Mutating a minibinder against a DUF192 domain-containing protein

The target was a DUF192 domain-containing protein from Bacillales.

Target sequence: MAVINLASNQVIAENVKIADSFWPRLKGLMGIKSISEDFALHLIPCTSIHTFFMKFPIDVLYLDQKNNIVGMEENLQPGKIGKKFSHAHSVIELHAGKVAQTGMTVGQTLTIVDMEGKLSKRVVQ

Starting binder: SQKAMLRFFEFLVEFLEGVKGDFPLEELKEGFRHIFRLYGDVLAKNLGKEAIDEAKEVTESSKTADELAAKLREVYEKIKKALQ

Predicted structure:
Amino acid sequence: MAVINLASNQVIAENVKIADSFWPRLKGLMGIKSISEDFALHLIPCTSIHTFFMKFPIDVLYLDQKNNIVGMEENLQPGKIGKKFSHAHSVIELHAGKVAQTGMTVGQTLTIVDMEGKLSKRVVQ
Amino acid sequence: SQKAMLRFFEFLVEFLEGVKGDFPLEELKEGFRHIFRLYGDVLAKNLGKEAIDEAKEVTESSKTADELAAKLREVYEKIKKALQ
Repeated sequence: MAVINLASNQVIAENVKIADSFWPRLKGLMGIKSISEDFALHLIPCTSIHTFFMKFPIDVLYLDQKNNIVGMEENLQPGKIGKKFSHAHSVIELHAGKVAQTGMTVGQTLTIVDMEGKLSKRVVQ
Repeated sequence: SQKAMLRFFEFLVEFLEGVKGDFPLEELKEGFRHIFRLYGDVLAKNLGKEAIDEAKEVTESSKTADELAAKLREVYEKIKKALQ
């Protein structure tokens, strides 16, 4: 699976995990030593996050039901509760610095796609 | 820190209150069992052993998601009052 910014066709992350049950959404990234630059955690449904017991900062995207970015928090430090944003329905947690690196802005639309179909369609001429 | 752990406990209660209707009671209980297994000692050290023991008891004895949320809210309010 991959997270893609439809405004730029840029691949944001290719190592995507979904947190859609009680414990995975509450756990988030607690206790993990680090995440790779291509990692994303998609918490759905989710309107609020925390960074308690985390060991590194993260970038956070808040998405509405159509996957439009309605809010962002860059470099959110451990031991915090994230901000609340109107119309938020899900959250993507990313490697800190990813937002700056990719130039994502509020109002852009993301999509989450299965990359296996994309790879299987690659044909050598 | 005590203030950080109080905020974390408040978040746990608020998170539960927001989603309790979306999950079976046993799934909610299992999530809290994970929290206590991983962080119960840190919580007890900062918020009081008696209060955290009560939270564990409430987690096991509650018969509905609403009861679990209400009783964990009560534990939080006792801790908050005691730490004022």

All structures and outcomes here were predicted by a model, and none was measured experimentally.

The first mutant combined F8L and Y39L. Binder F8, in helix 1, lay against target F52 and F53, while Y39, in helix 2, met target M30 and F53. It seemed from the predictions to bind far less strongly than the template, the best design so far and initially the starting binder. No reliable complex emerged, perhaps because two leucines covered this hydrophobic patch less well than two rings.

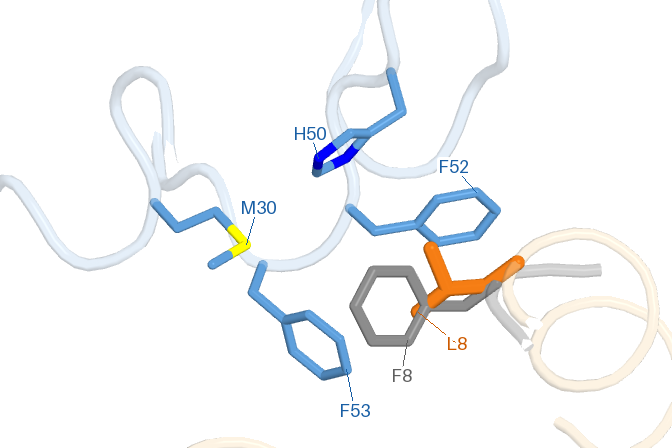
F8L near target M30, H50, F52 and F53, with the old side chain gray, the new one orange and target residues blue. Each close-up shows one of several predicted models, with close polar atoms joined by dashes; only those that persist from model to model count as bonds in the text.

G31H and H34M changed helix 2, where G31 grazed target F22 and W23, and H34 rested on that tryptophan. This mutant was predicted to be a much weaker binder than the template. The model could not place it confidently; a histidine may have been too bulky for the space beside the glycine.

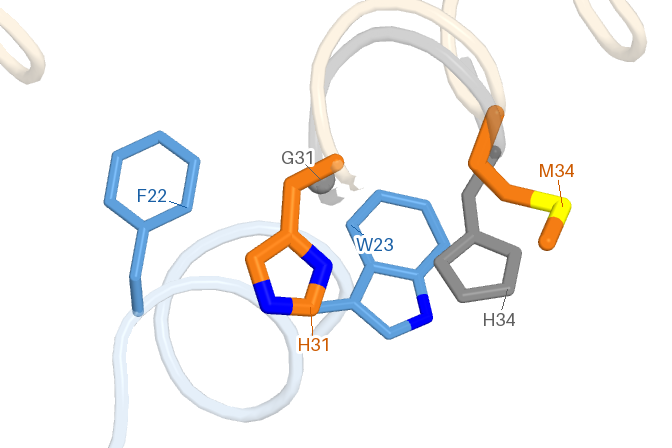
G31H and H34M beside target F22 and W23.

Next came A4I, at a helix 1 residue that brushed target F52, with Y39M, at the tyrosine touching target M30 and F53. Swapping these in left the binder with far lower predicted affinity. Without a dependable binding arrangement, the cause remained unclear.

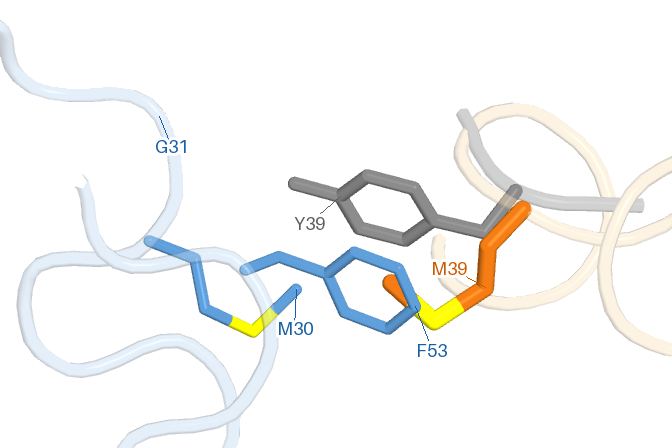
Y39M near target M30, G31 and F53.

K3E and D22N altered helix 1 residues with no lasting target contact, while F23H replaced a loop residue lying against target S21, F22 and R25. With these introduced, the model showed tighter binding, and the mutant became the template. H23 still touched target S21 and F22 and now hydrogen-bonded to target R25. That bond may have helped, although the other two mutations, still away from the target, could have contributed.

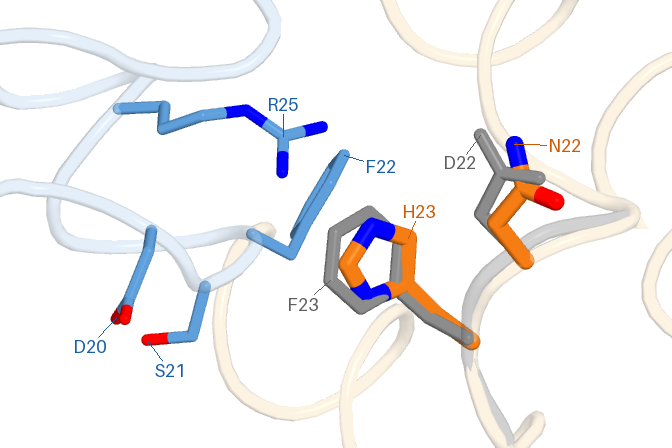
F23H and D22N near target D20, S21, F22 and R25.

A4L was paired with F11L. Binder A4 only skimmed target F52, but F11, also in helix 1, nestled among target L26, S48, I49, H50 and I81. According to the model, the pair likely diminished binding greatly. No convincing complex formed, possibly because leucine could not span the surface that the ring had covered.

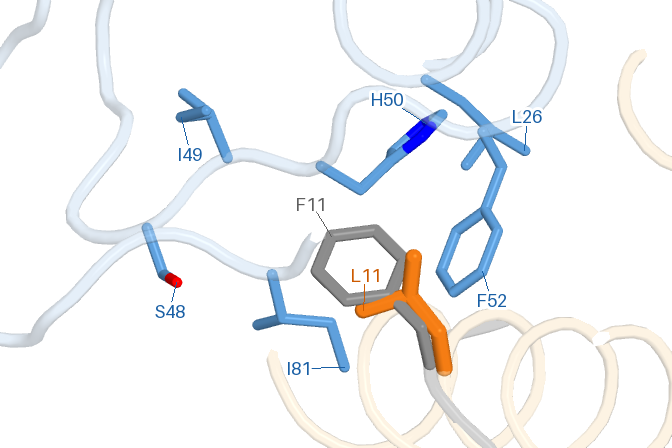
F11L among target L26, S48, I49, H50, F52 and I81.

E10K in helix 1 and L72M in helix 4 changed residues without stable target contacts, and H23F replaced the histidine bonded to target R25. With these in place, the modelled binder plausibly bound worse. F23 touched target S21, F22 and R25 but made no hydrogen bond. That loss may have mattered in this setting, though the other mutations could have acted indirectly.

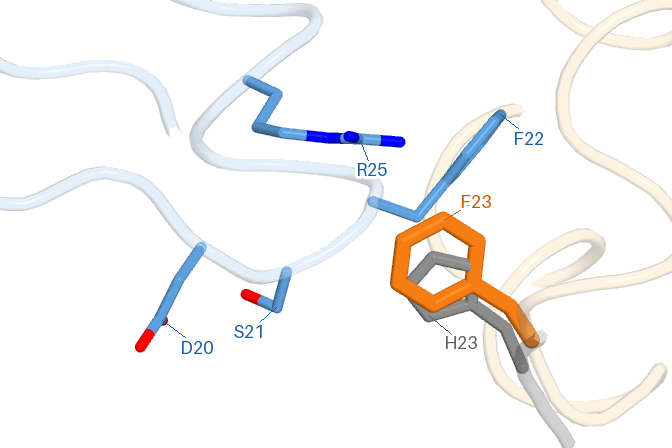
H23F near target D20, S21, F22 and R25.

F8G and L28G removed two binder side chains: F8 touched target M30, F52 and F53 in this template, and L28, in helix 2, touched target F22. The mutant appeared in the model to bind much less strongly, and its position was uncertain. Glycine offers no side chain to bury and tends to destabilize helices, so both packing and folding may have suffered.

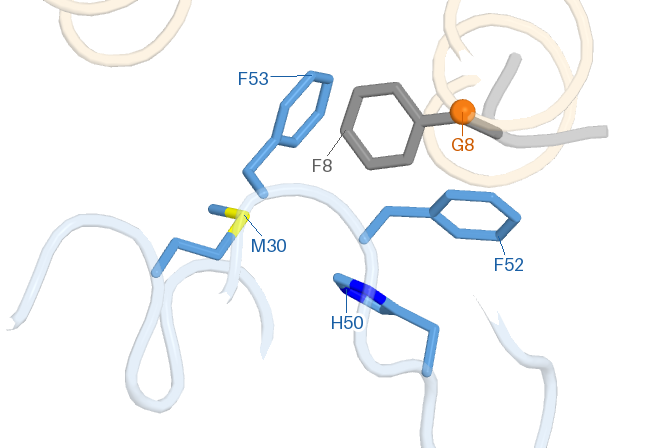
F8G near target M30, H50, F52 and F53.

G31A added a methyl group close to target F22 and W23, and Y39F removed the hydroxyl from the ring contacting target M30 and F53. The result was a far weaker binder by prediction. A31 packed against both target aromatics and F39 kept the tyrosine's partners, so the contacts did not explain the drop. Crowding at position 31 would fit both this mutant and the one carrying G31H.

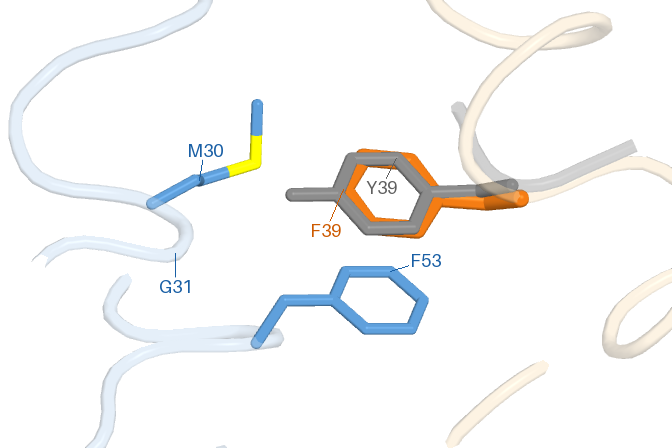
Y39F near target M30, G31 and F53.

L12I reshaped a helix 1 side chain touching target L26, and Y39Q put an amide in place of the ring against target M30 and F53. These swaps left an about equally good binder in the model, and the template was kept. I12 held its contact, while Q39 reached only target F53, which binder V42 no longer touched. A ring at position 39 was apparently dispensable, at least alongside L12I.

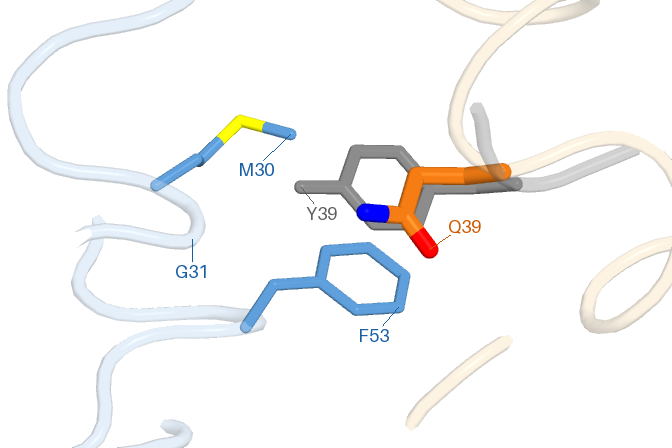
Y39Q near target M30, G31 and F53.

F8M and Y39W changed both binder rings contacting target M30 and F53, the first of which also met target F52. Introducing them gave much looser predicted binding, with no trustworthy complex. Methionine may have been a poor substitute for the flat ring, or tryptophan too large for its site.

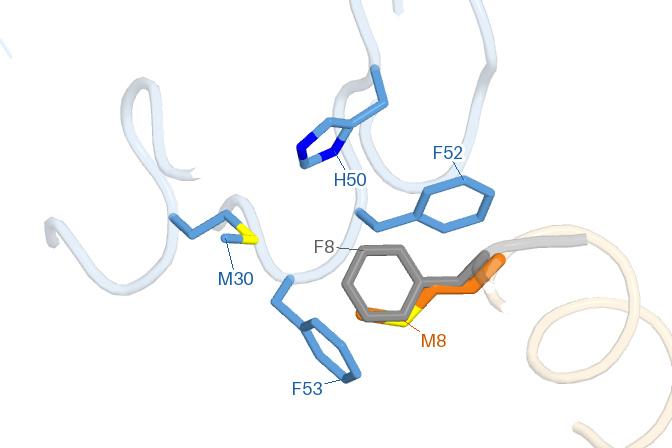
F8M near target M30, H50, F52 and F53.

F11Y added a hydroxyl to the ring among target L26, S48, I49, H50 and I81, and K56R changed a helix 3 residue with no persistent target contact. The model indicated that they likely enhanced binding, and both entered the template. Y11 preserved most of the packing and hydrogen-bonded to the backbone of target S48. Since R56 stayed off the interface, that bond was the likelier explanation, though it was not tested alone.

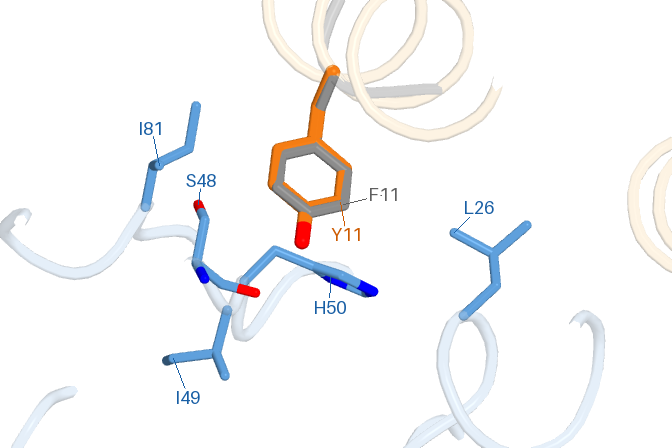
F11Y among target L26, S48, I49, H50 and I81.

F8W, E27R and L28Q came together. Binder F8 touched target F52 and F53; in helix 2, E27 and L28 lay against target F22, and E27 hydrogen-bonded to its backbone. So modified, the binder plausibly bound worse in the model. W8 additionally reached target H50, but R27 lost the bond and hardly met target F22, while Q28 stayed against it. Binder Y11 also traded target L26 for S48. A looser hold around target F22 may have outweighed the added packing.

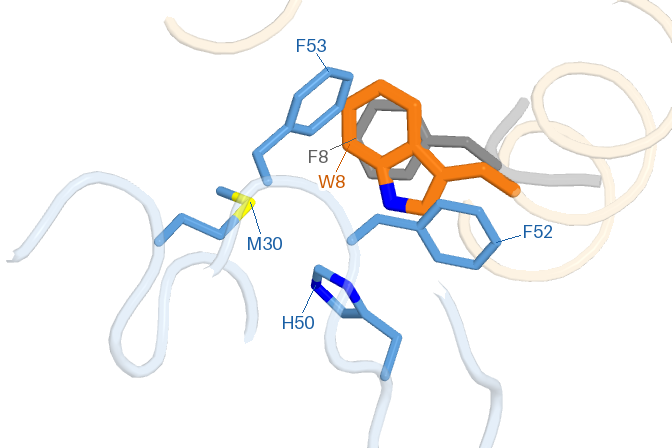
F8W near target M30, H50, F52 and F53.

F15D put a charge in helix 1 where a ring had touched target F22, R25 and L26, while H23F replaced the histidine hydrogen-bonded to target R25. It seemed from the model that this mutant bound more strongly, and it became the template. D15 formed a salt bridge with target R25, and F23 spread across target D20, S21, F22, R25 and P45. Binder Y11, V19 and N22 gained contacts with target S48, R25 and P45, respectively. H23F had earlier been part of a weaker mutant, so its value may have depended on aspartate taking over as the arginine's polar partner.

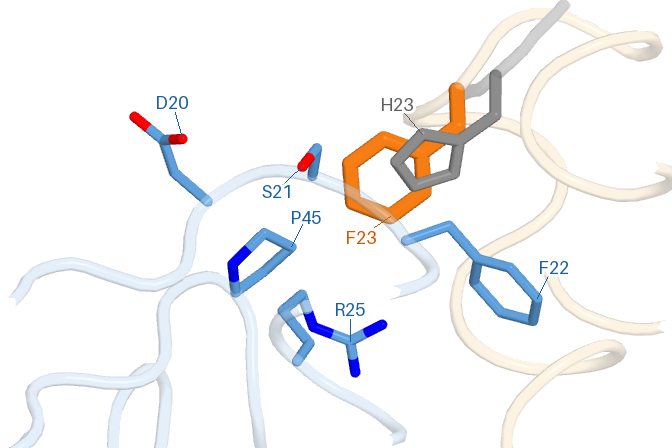
H23F near target D20, S21, F22, R25 and P45.

R7V changed a helix 1 residue that grazed target F52 and I81, and D15R reversed the charge paired with target R25. This mutant was a far weaker binder in the prediction. V7 packed against both its neighbors, but R15 lost the salt bridge and sat near the positive target K84. The contacts just gained by binder Y11, V19 and N22 vanished too. Replacing attraction with repulsion was the probable cause.

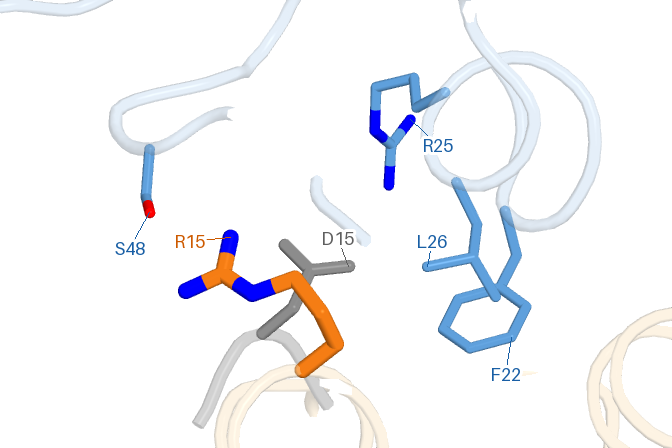
D15R near target F22, R25, L26 and S48.

F8L was next combined with L12R, at the binder residues touching target F52 and F53, and target L26, respectively. Swapping them in left much lower computed affinity. L8 kept its partners and added target H50, while R12 hydrogen-bonded to that histidine and the backbone of target L26. However, binder Y11 lost target L26, despite a new bond to the target I49 backbone, and binder V42 lost target F53. The new bonds may not have repaid the cost of burying a charge and losing a ring.

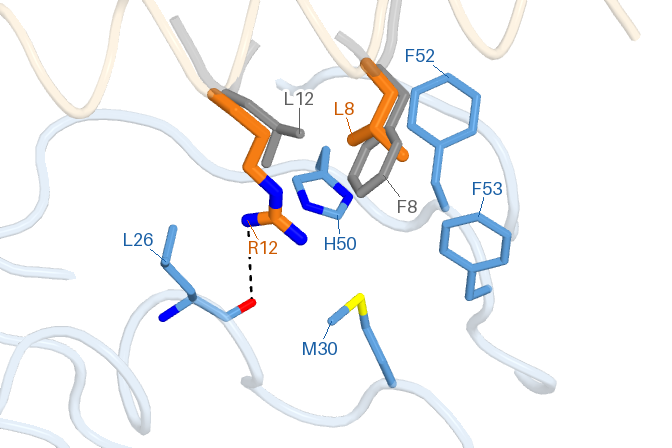
F8L and L12R near target L26, M30, H50, F52 and F53.

L16F, V19I and F32M surrounded target F22. In helix 1, L16 brushed it and V19 touched both it and target R25; F32 met it from helix 2. With these introduced, the model showed looser binding. All three new side chains packed on target F22, yet binder Y11 lost target L26. Repacking here may have shifted the binder slightly.

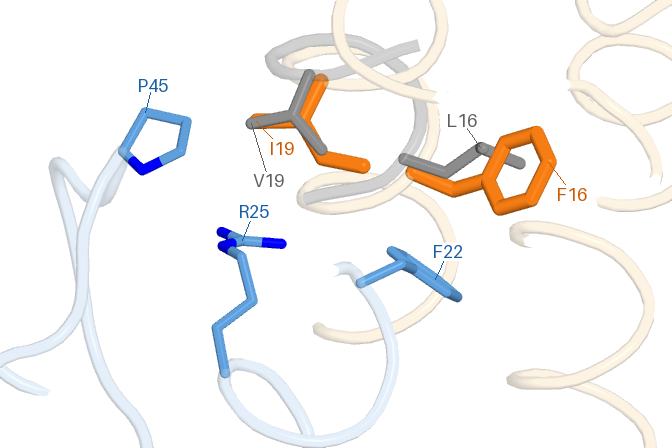
V19I and L16F near target F22, R25 and P45.

F32L and H34L replaced the helix 2 rings resting on target F22 and W23, respectively. By the model's account, they likely diminished binding sharply. L34 kept its contact, but L32 no longer reached the target. The binder's D15 salt bridge disappeared, as did the contacts of V19 with target R25 and N22 with target P45, suggesting that the rings had helped position the neighboring interface.

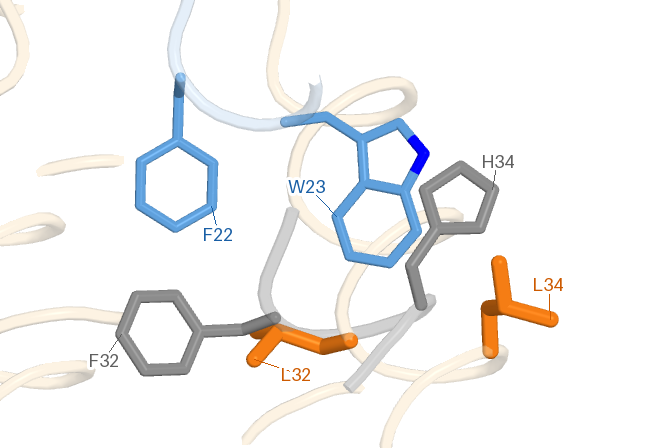
H34L and F32L beside target F22 and W23.

A4W enlarged the residue skimming target F52, and V19I lengthened the one against target F22 and R25. With both in place, the modelled binder plausibly bound about the same, so the template was retained. W4 reached target F52, F53 and G79, and I19 added target P45, while binder Y11 lost target S48 packing. The extra contacts brought no evident net benefit.

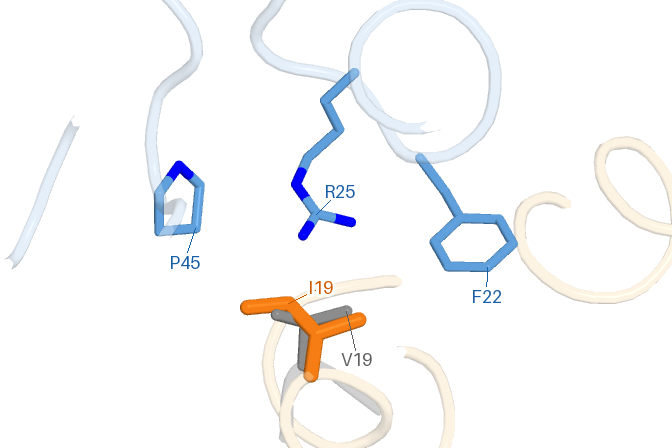
V19I near target F22, R25 and P45.

The best design was therefore the template formed by F15D and H23F. It carried K3E, F11Y, F15D, D22N and K56R, with position 23 back at phenylalanine, and was predicted to bind far better than the starting binder.

Final binder: SQEAMLRFFEYLVEDLEGVKGNFPLEELKEGFRHIFRLYGDVLAKNLGKEAIDEAREVTESSKTADELAAKLREVYEKIKKALQ

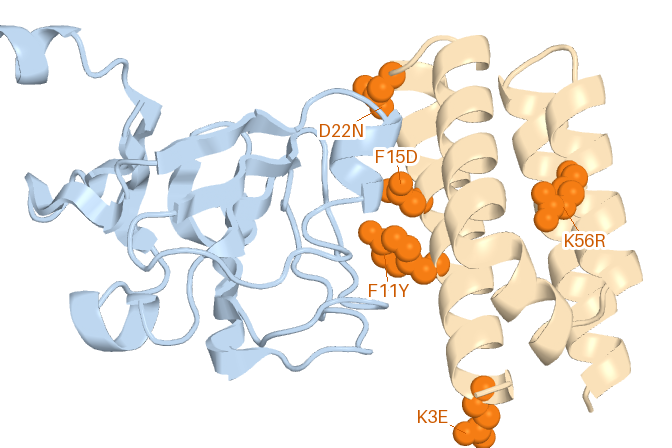
The final complex, with the target pale blue, the binder pale orange and side chains differing from the start as orange spheres.

For this target, the predictions favored hydrophobic packing supported by well-placed polar partners. Binder F8 covered target F52 and F53, with M5, Y39 and V42 also on the latter. Binder V19, F23, L28 and F32 surrounded target F22, while H34, I35 and L38 met target W23, and L12 met target L26. The favored polar groups were a tyrosine at 11 and a glutamate at 27, bonding to the backbones of target S48 and F22, and an aspartate at 15 facing target R25. Binder E14 also paired with target K84 in the final complex.

The predictions argued against replacing F8, L28, F32 or H34, shrinking the ring at 11, enlarging G31, or placing arginine at 12, 15 or 27, although each of these mutations came with others. Glutamine at 39, isoleucine at 12 or 19 and tryptophan at 4 were tolerated in particular combinations. Adding contacts did not by itself ensure better predicted binding.